# Design review: a minibinder for a Lokiarchaeota Roadblock/LC7 protein

The target is a Roadblock/LC7 domain-containing protein from Candidatus Lokiarchaeota, possibly represented here by a single domain.

Target sequence: MSNISSIYVIDNMETPIFTLENHKQGSNAVSKALMSHFIYSLQSIASKMENDEGRVIKIGNKNYFIIKDTIINFKYIIEYSNENAFDQISLILNKVKNKFIKRFEGKLDLPISMKIELVALLKEDILEII

The starting design is an 83-residue helical minibinder.

Starting sequence: SEEEERKLAKKKLKFLVKLLKKAGVSEEDIKDVVEFYFELAKYVSPKEINELFEEDFAIVAEYAPEDKKKEIAEMIEDFYAQQ

In silico complex, binder last:
């Protein structure tokens, strides 16, 4: 979907455990690296959210919708371009959250090798949604 | 103090813009970086902003075009020598 450029799931240790990125082609390598770094910097904002309601942040022609699960302290971020599609974006990110919870329920402490398989299955789930 | 951190943040932002121009980053992308920091400042302290600038300077030094890396590293060293 051309409106959505990135989706992130960030754990309680501020580690991105799921990423789906579609960076624009032709950007300078510095620009690409800074943009990737800026997505992780949004963790500072997400960490300070104190409720499960989402927050929209607009930067240039990009929008970021952020949801925090305050029970497990996981963060969900979606980057999108069309601000008029927010209802669709909100629905998608909440579906991502629900899919993540179902796949990882009771499995967050598993070895990294087993989590890799769960992440791959989650990616398939998310690609069906977007 | 917070006022001192804000003054430092302004200096670092101006310097980051200078680095990005030297690295060949487009004016459109530079504008996006500046807008990101103004938006971020609504949520995080000037001290946290100053720490993020340090990370960005390192990113520019690492990812700049090969023929610009030495000059960019020297610019960063000179910036800190003036602190």
């Amino acid at each position: 979907m051309s409106n959505i450029s990135s989706i992130y799931v960030i754990d309680n240790m501020e580690t991105p455990i799921f990423t789906l990125e579609n960076h624009k082609q032709g950007s300078n390598a510095v620009s690409k690296a800074l943009m990737s770094h800026f997505i992780y910097s949004l963790q500072s904002i997400a960490s300070k959210m104190e409720n499960d309601e989402g927050r929209v942040i607009k930067i240039g022609n990009k929008n970021y919708f952020i949801i925090k699960d305050t029970i497990i302290n996981f963060k969900y971020i979606i980057e999108y371009s069309n601000e008029n599609a927010f209802d669709q974006i909100s629905l998608i990110l909440n579906k991502v959250k629900n899919k993540f919870i179902k796949r990882f329920e009771g499995k967050l402490d598993l070895p990294i090798s087993m989590k890799i398989e769960l992440v791959a299955l989650l990616k398939e789930d998310i690609l069906e949604i977007i | 103090s917070e006022e001192e951190e804000r003054k430092l943040a302004k200096k670092k932002l101006k310097f980051l813009v200078k680095l990005l121009k030297k690295a060949g980053v487009s004016e459109e992308d530079i504008k996006d970086v500046v807008e990101f920091y103004f938006e971020l400042a609504k949520y995080v302290s000037p001290k946290e902003i100053n720490e993020l600038f340090e990370e960005d300077f390192a990113i520019v030094a690492e990812y700049a075009p090969e023929d610009k890396k030495k000059e960019i590293a020297e610019m960063i060293e000179d910036f800190y020598a003036q602190q």

The site comprises a helical stretch of the target, including Leu34, His37, Phe38 and Ile45, and neighboring strands carrying Arg55, Ile57, Ile59 and Lys62. The binder meets it mainly with helices 2 and 3. Every structure and outcome here is computed, and nothing has been measured.

Each mutant is built on and compared with the best design so far, called the working design. All edits are to the binder.

## 1. Phe36 to Gln

Phe36, in helix 2, packs against target Phe38, Ser41, Leu42 and Ile59. In the modelled complex, the Gln variant binds more favorably than the start and becomes the working design.

Gln keeps target Phe38 and Ile59, while binder Leu40 gains target Phe38 and binder Leu52 gains target His37. A slimmer side chain may let its neighbors settle closer.

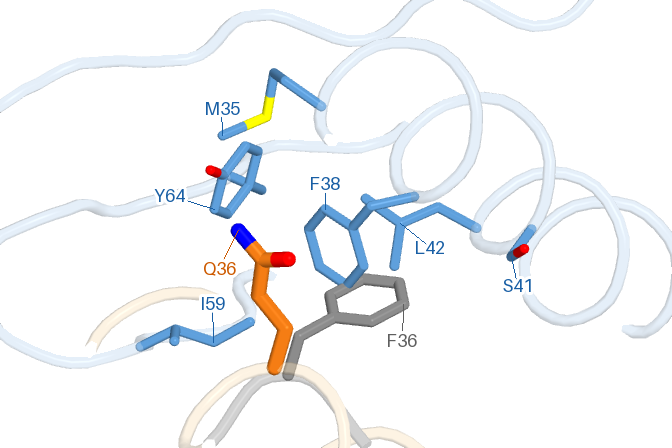
Phe36 to Gln near target Phe38, Leu42 and Ile59, with the old side chain gray, the new one orange and target residues blue. Each close-up shows one of several predicted models, with close polar atoms joined by dashes; the description keeps to bonds found in a majority of the models.

## 2. Leu20 to Arg, Asp29 to Gln, Ile59 to Asp

Leu20 in helix 1 touches target Leu34, and Asp29 in helix 2 hydrogen-bonds to target Ser31. Ile59 in helix 3 rests on target Ala33, Leu34 and His37. The predicted takeaway is that binding deteriorates sharply, so the edits are dropped.

No reliable placement of the binder emerges. Putting charges at two hydrophobic contacts is a plausible cause.

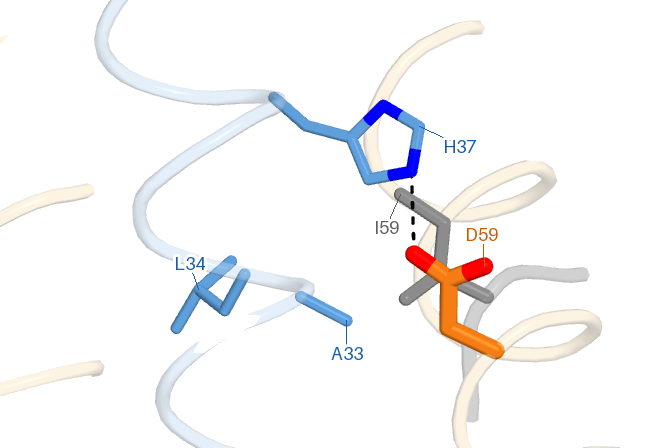
Binder Ile59 to Asp, with target Ala33, Leu34 and His37.

## 3. Asp29 to Met, Glu35 to Met, Leu40 to Glu

All three sit in helix 2. Asp29 hydrogen-bonds to target Ser31 and Glu35 to the backbone of target Gly60, while Leu40 packs against target Phe38 and Ser41. This mutant is predicted to hold the target far more loosely and is set aside.

Its docking is too uncertain to read. Methionine cannot replace a carboxylate's hydrogen bonds, and Glu40 may be costly to bury beside an aromatic ring.

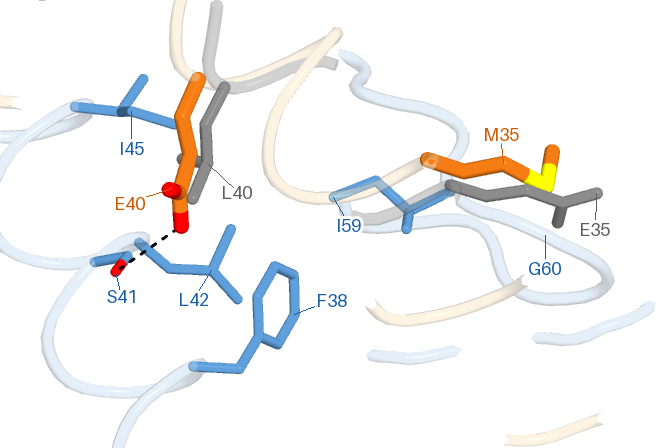
Leu40 to Glu and Glu35 to Met, with target Phe38, Ser41 and Gly60.

## 4. Asp32 to Phe, Val33 to Ile, Val44 to Leu

In helix 2, Asp32 forms a salt bridge with target Lys62 and Val33 grazes target Leu34. Val44, in the following loop, has no stable contact. These edits are expected to improve binding, and all are carried forward.

Phe32 packs against target Met35, Ile59 and Lys62. Ile33 still only brushes target Leu34, and Leu44 lightly meets target Ser44, Ile45 and Lys48. The added hydrophobic burial probably outweighs the salt bridge, though no edit is isolated.

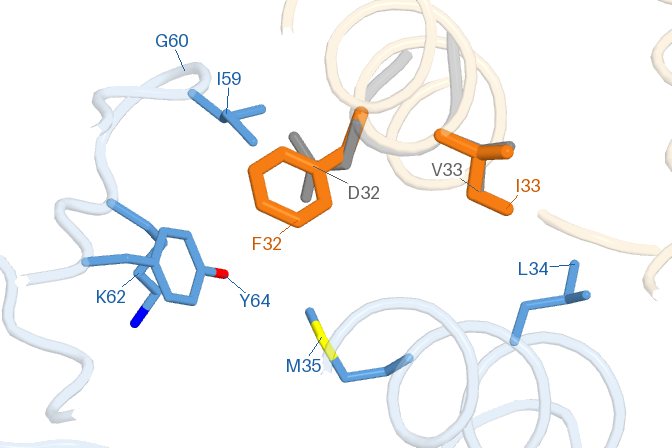
Asp32 to Phe and Val33 to Ile, with target Leu34, Met35, Ile59 and Lys62.

## 5. Glu35 to Gly, Tyr43 to Phe, Ile59 to Val

Glu35 skims target Ile59 and Gly60. Tyr43, in helix 2, lies against target Ile45, Arg55 and Ile57, and binder Ile59 covers target Ala33, Leu34 and His37. The predicted outcome is a loss of affinity, and the working design stays.

Phe43 keeps the tyrosine's partners, but Val59 loses target His37. Thinner packing could be responsible, as could a helix-destabilizing glycine or the missing hydroxyl.

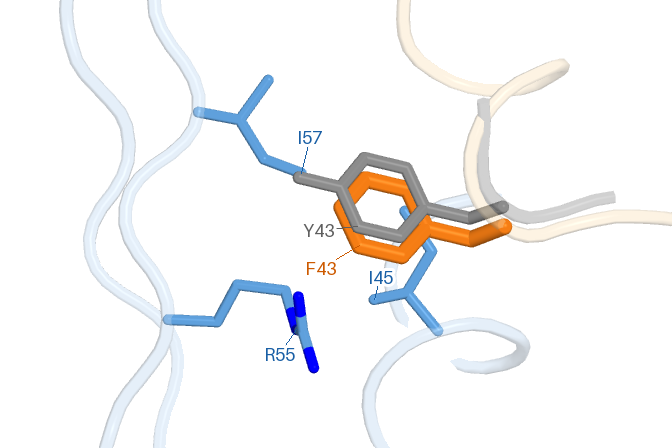
Tyr43 to Phe, with target Ile45, Arg55 and Ile57.

## 6. Val25 to Ile, Phe32 to Lys, Gln36 to Asp

Loop residue Val25 touches target Val30. Phe32 covers target Met35, Ile59 and Lys62, and Gln36 meets target Phe38 and Ile59. In the modelled complex, this variant binds far less favorably and is discarded.

Ile25 keeps its contact, but Lys32 has no steady partner and Asp36 retains only target Phe38. Charged side chains probably suit this largely nonpolar patch poorly.

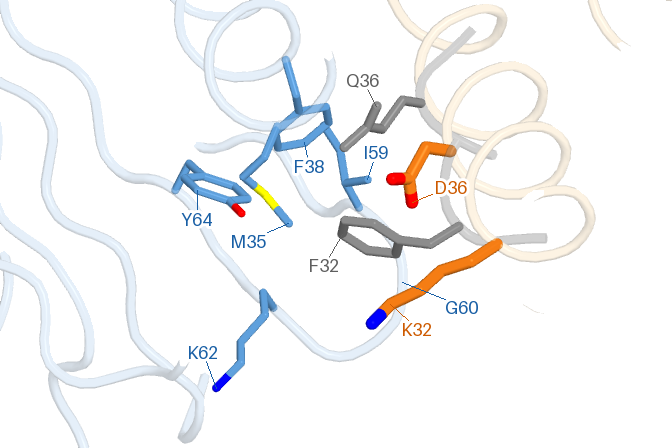
Phe32 to Lys and Gln36 to Asp, with target Met35, Phe38, Ile59 and Lys62.

## 7. Leu20 to Ala, Lys31 to Glu, Leu52 to Ile

Leu20 now only brushes target Val30 and Leu34, Lys31 in helix 2 has no lasting contact, and Leu52 in helix 3 packs against target Ser41. The computed takeaway is that binding improves, making this the working design.

Ile52 keeps target Ser41, while Ala20 and Glu31 have no steady partners. Binder Ala23 gains target Val30, and binder Val25 and Asp29 pack against target Ser31. Trimming position 20 may let this end sit closer, but the credit cannot be divided.

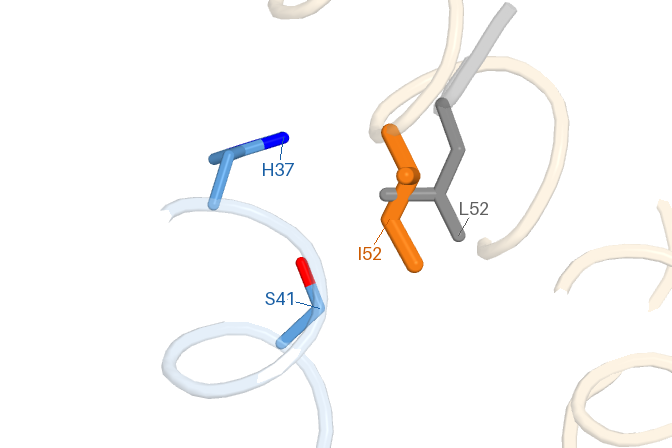
Leu52 to Ile, with target His37 and Ser41.

## 8. Tyr43 to Arg, Gln83 to Leu

Tyr43 spans target Ile45, Arg55 and Ile57, while the C-terminal Gln83 makes no regular contact. The mutant is predicted to bind much more loosely, and neither edit is kept.

Arg43 still reaches both isoleucines but brings a positive charge close to target Arg55. Since Leu83 stays off the interface, repulsion and the loss of the ring are the likelier causes.

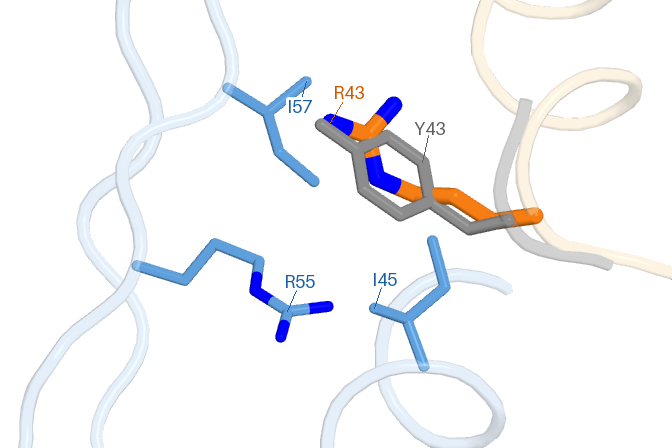
Tyr43 to Arg, with target Ile45, Arg55 and Ile57.

## 9. Ile33 to Leu, Tyr43 to Arg

Ile33 now packs against target Leu34, and Tyr43 has the same three partners. This pair is expected to weaken binding greatly and is dropped.

Leu33 preserves its contact, while Arg43 again sits near target Arg55. Two large predicted losses sharing this arginine strengthen the case against it.

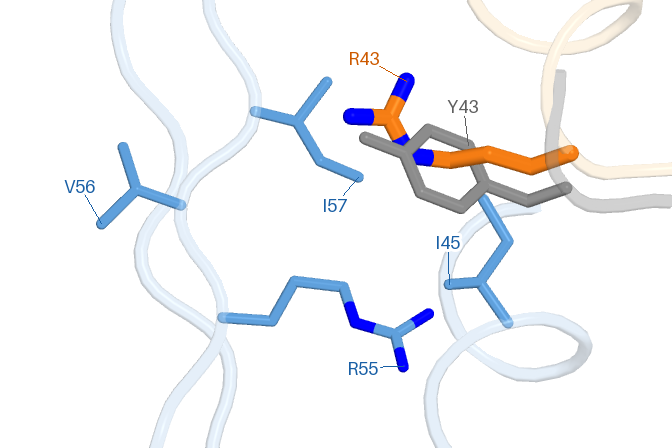
Tyr43 to Arg, with target Ile45, Arg55, Val56 and Ile57.

## 10. Glu28 to Ala, Ile59 to Val

Glu28, in helix 2, has no stable target contact, and binder Ile59 sits on target Ala33, Leu34 and His37. The predicted outcome is a large loss of affinity, so the working design stands.

Ala28 remains uninvolved. Val59 again misses target His37, and binder Phe32 loses target Met35. Valine, one carbon smaller, may underfill this spot.

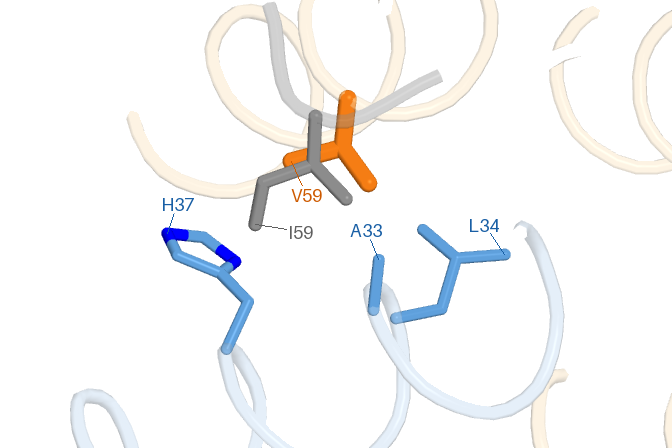
Binder Ile59 to Val, with target Ala33, Leu34 and His37.

## 11. Lys10 to Ala, Phe53 to Leu

Neither Lys10 in helix 1 nor Phe53 in helix 3 steadily touches the target. In the modelled complex, this variant binds more favorably and becomes the working design.

The new side chains also stay off the interface, yet binder Ser26 and Asp29 gain hydrogen bonds to target Ser27. A shift in the binder's own packing is possible, but direct contacts do not explain the gain.

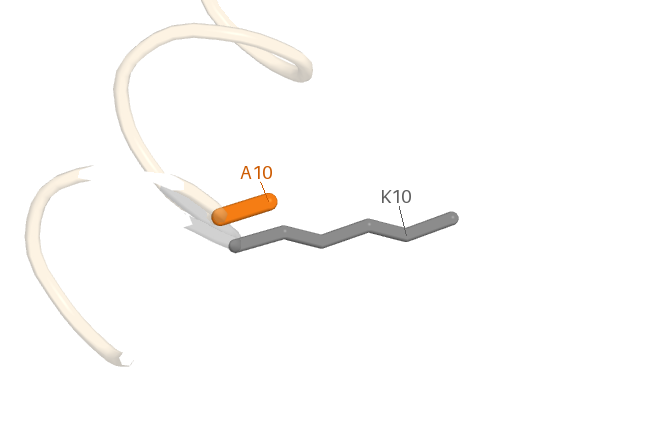
Lys10 to Ala, with no target residue close enough to draw.

## 12. Phe32 to Trp, Glu39 to Gln, Glu48 to Gln

Phe32 meets target Met35, Ile59 and Lys62. Glu39 in helix 2 lies along target Ile57 and Ile59, and Glu48 in helix 3 forms a salt bridge with target Lys48. The predicted takeaway is that binding deteriorates badly, and the edits are left behind.

Trp32 keeps target Met35 but trades the other two for target Phe38. Gln39 swaps target Ile57 for Lys58, and Gln48 reduces the salt bridge to a hydrogen bond. Both an oversized ring and the lost charges could contribute.

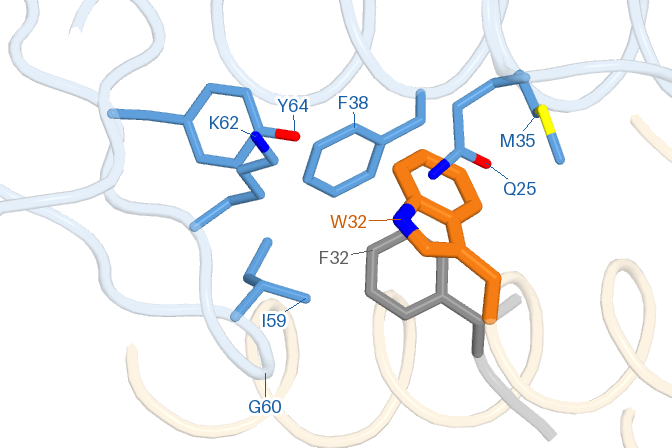
Phe32 to Trp, with target Met35, Phe38, Ile59 and Lys62.

## 13. Phe32 to Asp, Ile52 to Leu

Both edits restore starting residues. Phe32 covers target Met35, Ile59 and Lys62, and Ile52 touches target Ser41. This mutant is predicted to bind far more loosely and is not kept.

Leu52 retains target Ser41 and adds His37, but Asp32 finds no steady partner, not even its former salt bridge. Losing the ring's packing is the likelier cost.

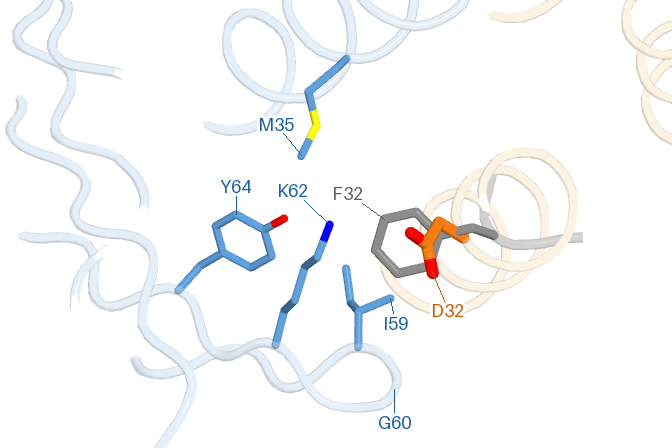
Phe32 to Asp, with target Met35, Ile59 and Lys62.

## 14. Gln36 to Phe, Asp56 to Ser, Pro65 to Glu

Gln36 touches target Phe38 and Ile59. Asp56 in helix 3 packs against target Leu34 and hydrogen-bonds to target His37, and loop residue Pro65 grazes target Val30. The edits are expected to leave binding about as it is, and the working design stays.

Phe36 adds target Ile39, Leu42 and Tyr64. Ser56 makes only glancing contacts, Glu65 has no steady ones, and hydrogen bonds to target Ser27 disappear. Gains and losses may cancel.

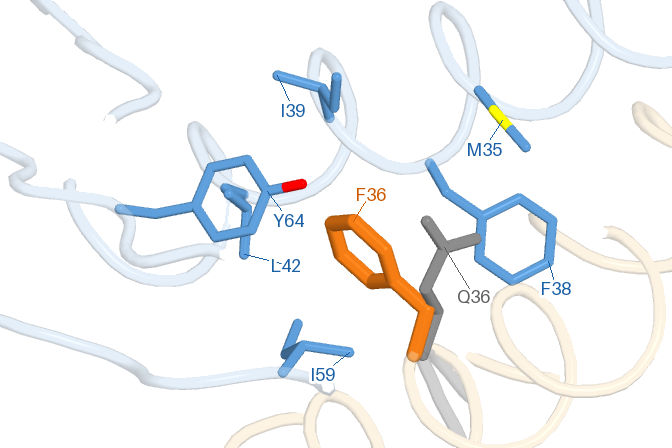
Gln36 to Phe, with target Phe38, Ile39, Leu42, Ile59 and Tyr64.

## 15. Ile52 to Thr, Ile59 to Val

In helix 3, Ile52 rests on target Ser41, and Ile59 on target Ala33, Leu34 and His37. The predicted outcome is a steep loss of affinity, and both edits are dropped.

Thr52 only skims target His37 and Ser41, and hydrogen bonds to target Ser27 are lost. Val59 keeps all three partners this time, so any cost of valine probably reflects looser packing more than one missing contact.

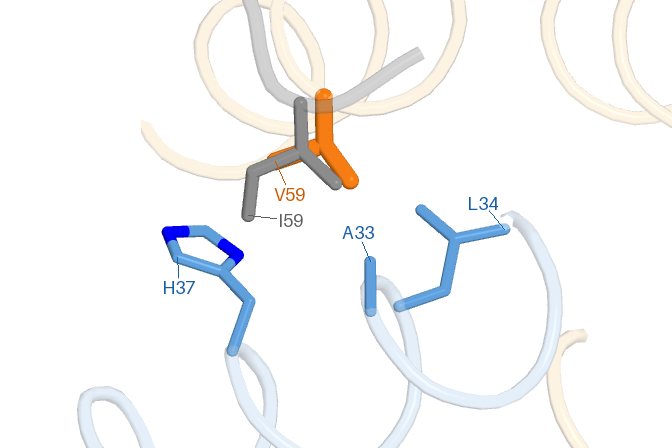
Binder Ile59 to Val, with target Ala33, Leu34 and His37.

## 16. Ile33 to Tyr, Leu40 to Lys, Tyr43 to Glu

Along helix 2, Ile33 touches target Leu34, Leu40 touches target Phe38, and Tyr43 covers target Ile45, Arg55 and Ile57. In the modelled complex, this variant binds much less favorably and is set aside.

Tyr33 hydrogen-bonds to the backbone of target Leu34, Lys40 hydrogen-bonds to target Ser41, and Glu43 forms a salt bridge with target Arg55. These bonds apparently cannot repay the packing that positions 40 and 43 give up on target Phe38 and Ile57.

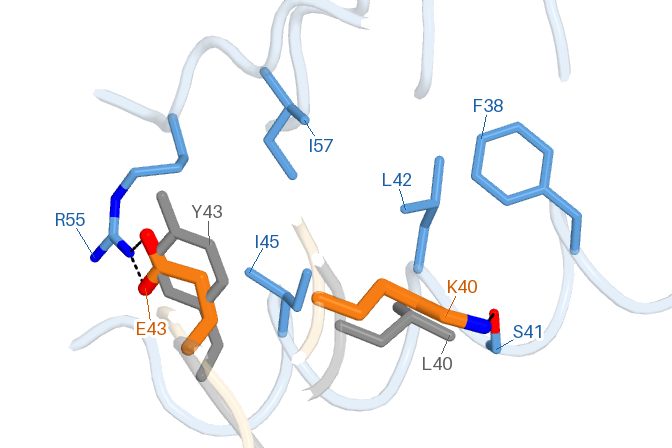
Tyr43 to Glu and Leu40 to Lys, with target Phe38, Ser41, Arg55 and Ile57.

## 17. Gln36 to Phe

Gln36, which packs against target Phe38 and Ile59, is edited alone. The computed takeaway is that binding deteriorates sharply, so Gln stays.

Phe36 adds target Leu42, but binder Ser26 and Asp29 lose backbone hydrogen bonds with target Ser27. The ring may disturb how helix 2 sits, in agreement with mutant 1. Its neutral showing in mutant 14 suggests that the companion edits there compensate.

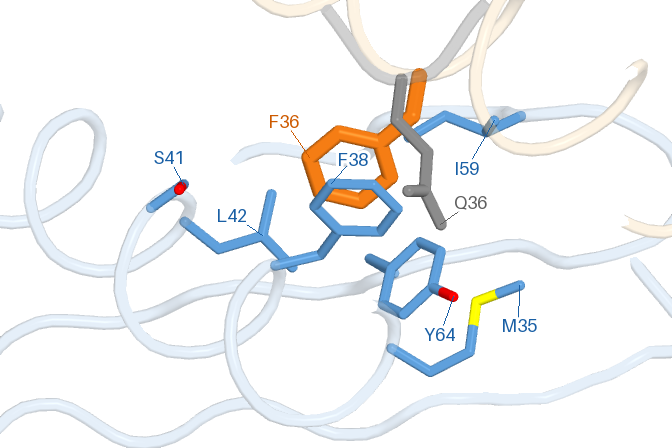
Gln36 to Phe, with target Phe38, Leu42 and Ile59.

## 18. Glu39 to Pro, Ile52 to Leu, Tyr63 to Ile

Glu39 lies against target Ile57 and Ile59, Ile52 against target Ser41, and Tyr63 in helix 3 against target Val30 and Ala33. This mutant is predicted to bind far more loosely and is discarded.

Pro39 loses target Ile57, Leu52 keeps its contact, and Ile63 trades target Ala33 for Ala29. Proline may distort helix 2, which would fit binder Phe32 slipping off target Ile59.

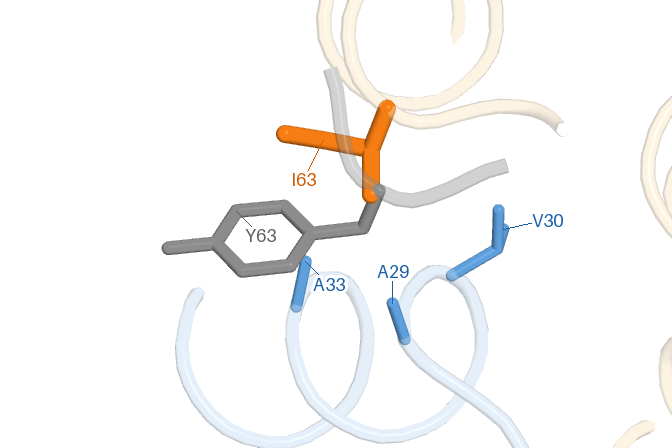
Tyr63 to Ile, with target Ala29, Val30 and Ala33.

## The final design

The best design is mutant 11, which combines the edits of mutants 1, 4, 7 and 11. It is predicted to bind far better than the start, with a confidently modelled interface.

Final sequence: SEEEERKLAAKKLKFLVKLAKKAGVSEEDIEFIVEQYFELAKYLSPKEINEILEEDFAIVAEYAPEDKKKEIAEMIEDFYAQQ

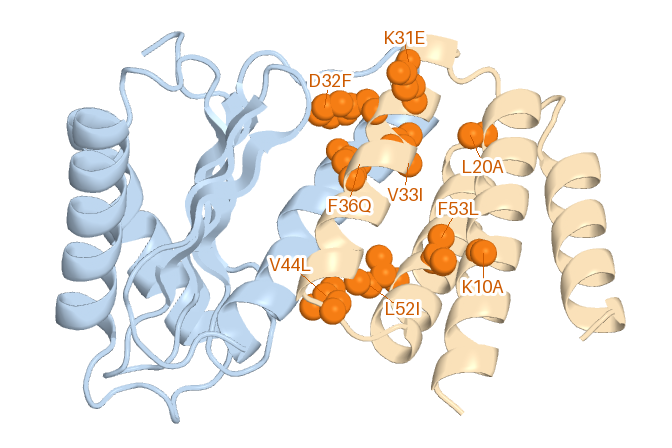
The final complex, with the target pale blue, the binder pale orange and side chains that differ from the start as orange spheres.

## What this target wants

The predictions favor well-fitted hydrophobic packing along binder helix 2: Phe32 over target Met35, Ile59 and Lys62, Leu40 on target Phe38, and Tyr43 across target Ile45, Arg55 and Ile57. At binder position 36 they favor Gln, although Phe touches more of the target. On helix 3, the best model has Ile52 at target Ser41, Ile59 on target Ala33, Leu34 and His37, and Tyr63 beside target Val30.

Polar contacts surround this packing. Binder Asp29 hydrogen-bonds to target Ser27 and Ser31, binder Glu55 and Asp56 to target His37, and binder Glu48 pairs with target Lys48. None is tested alone.

The predictions argue against charges at binder positions 32, 40, 43 and 59, especially arginine facing target Arg55. Mutants with Trp32, Val59, or glycine or proline in helix 2 also fare poorly. Most of this evidence comes from combined edits, so it is firmest for position 36, the only one changed by itself.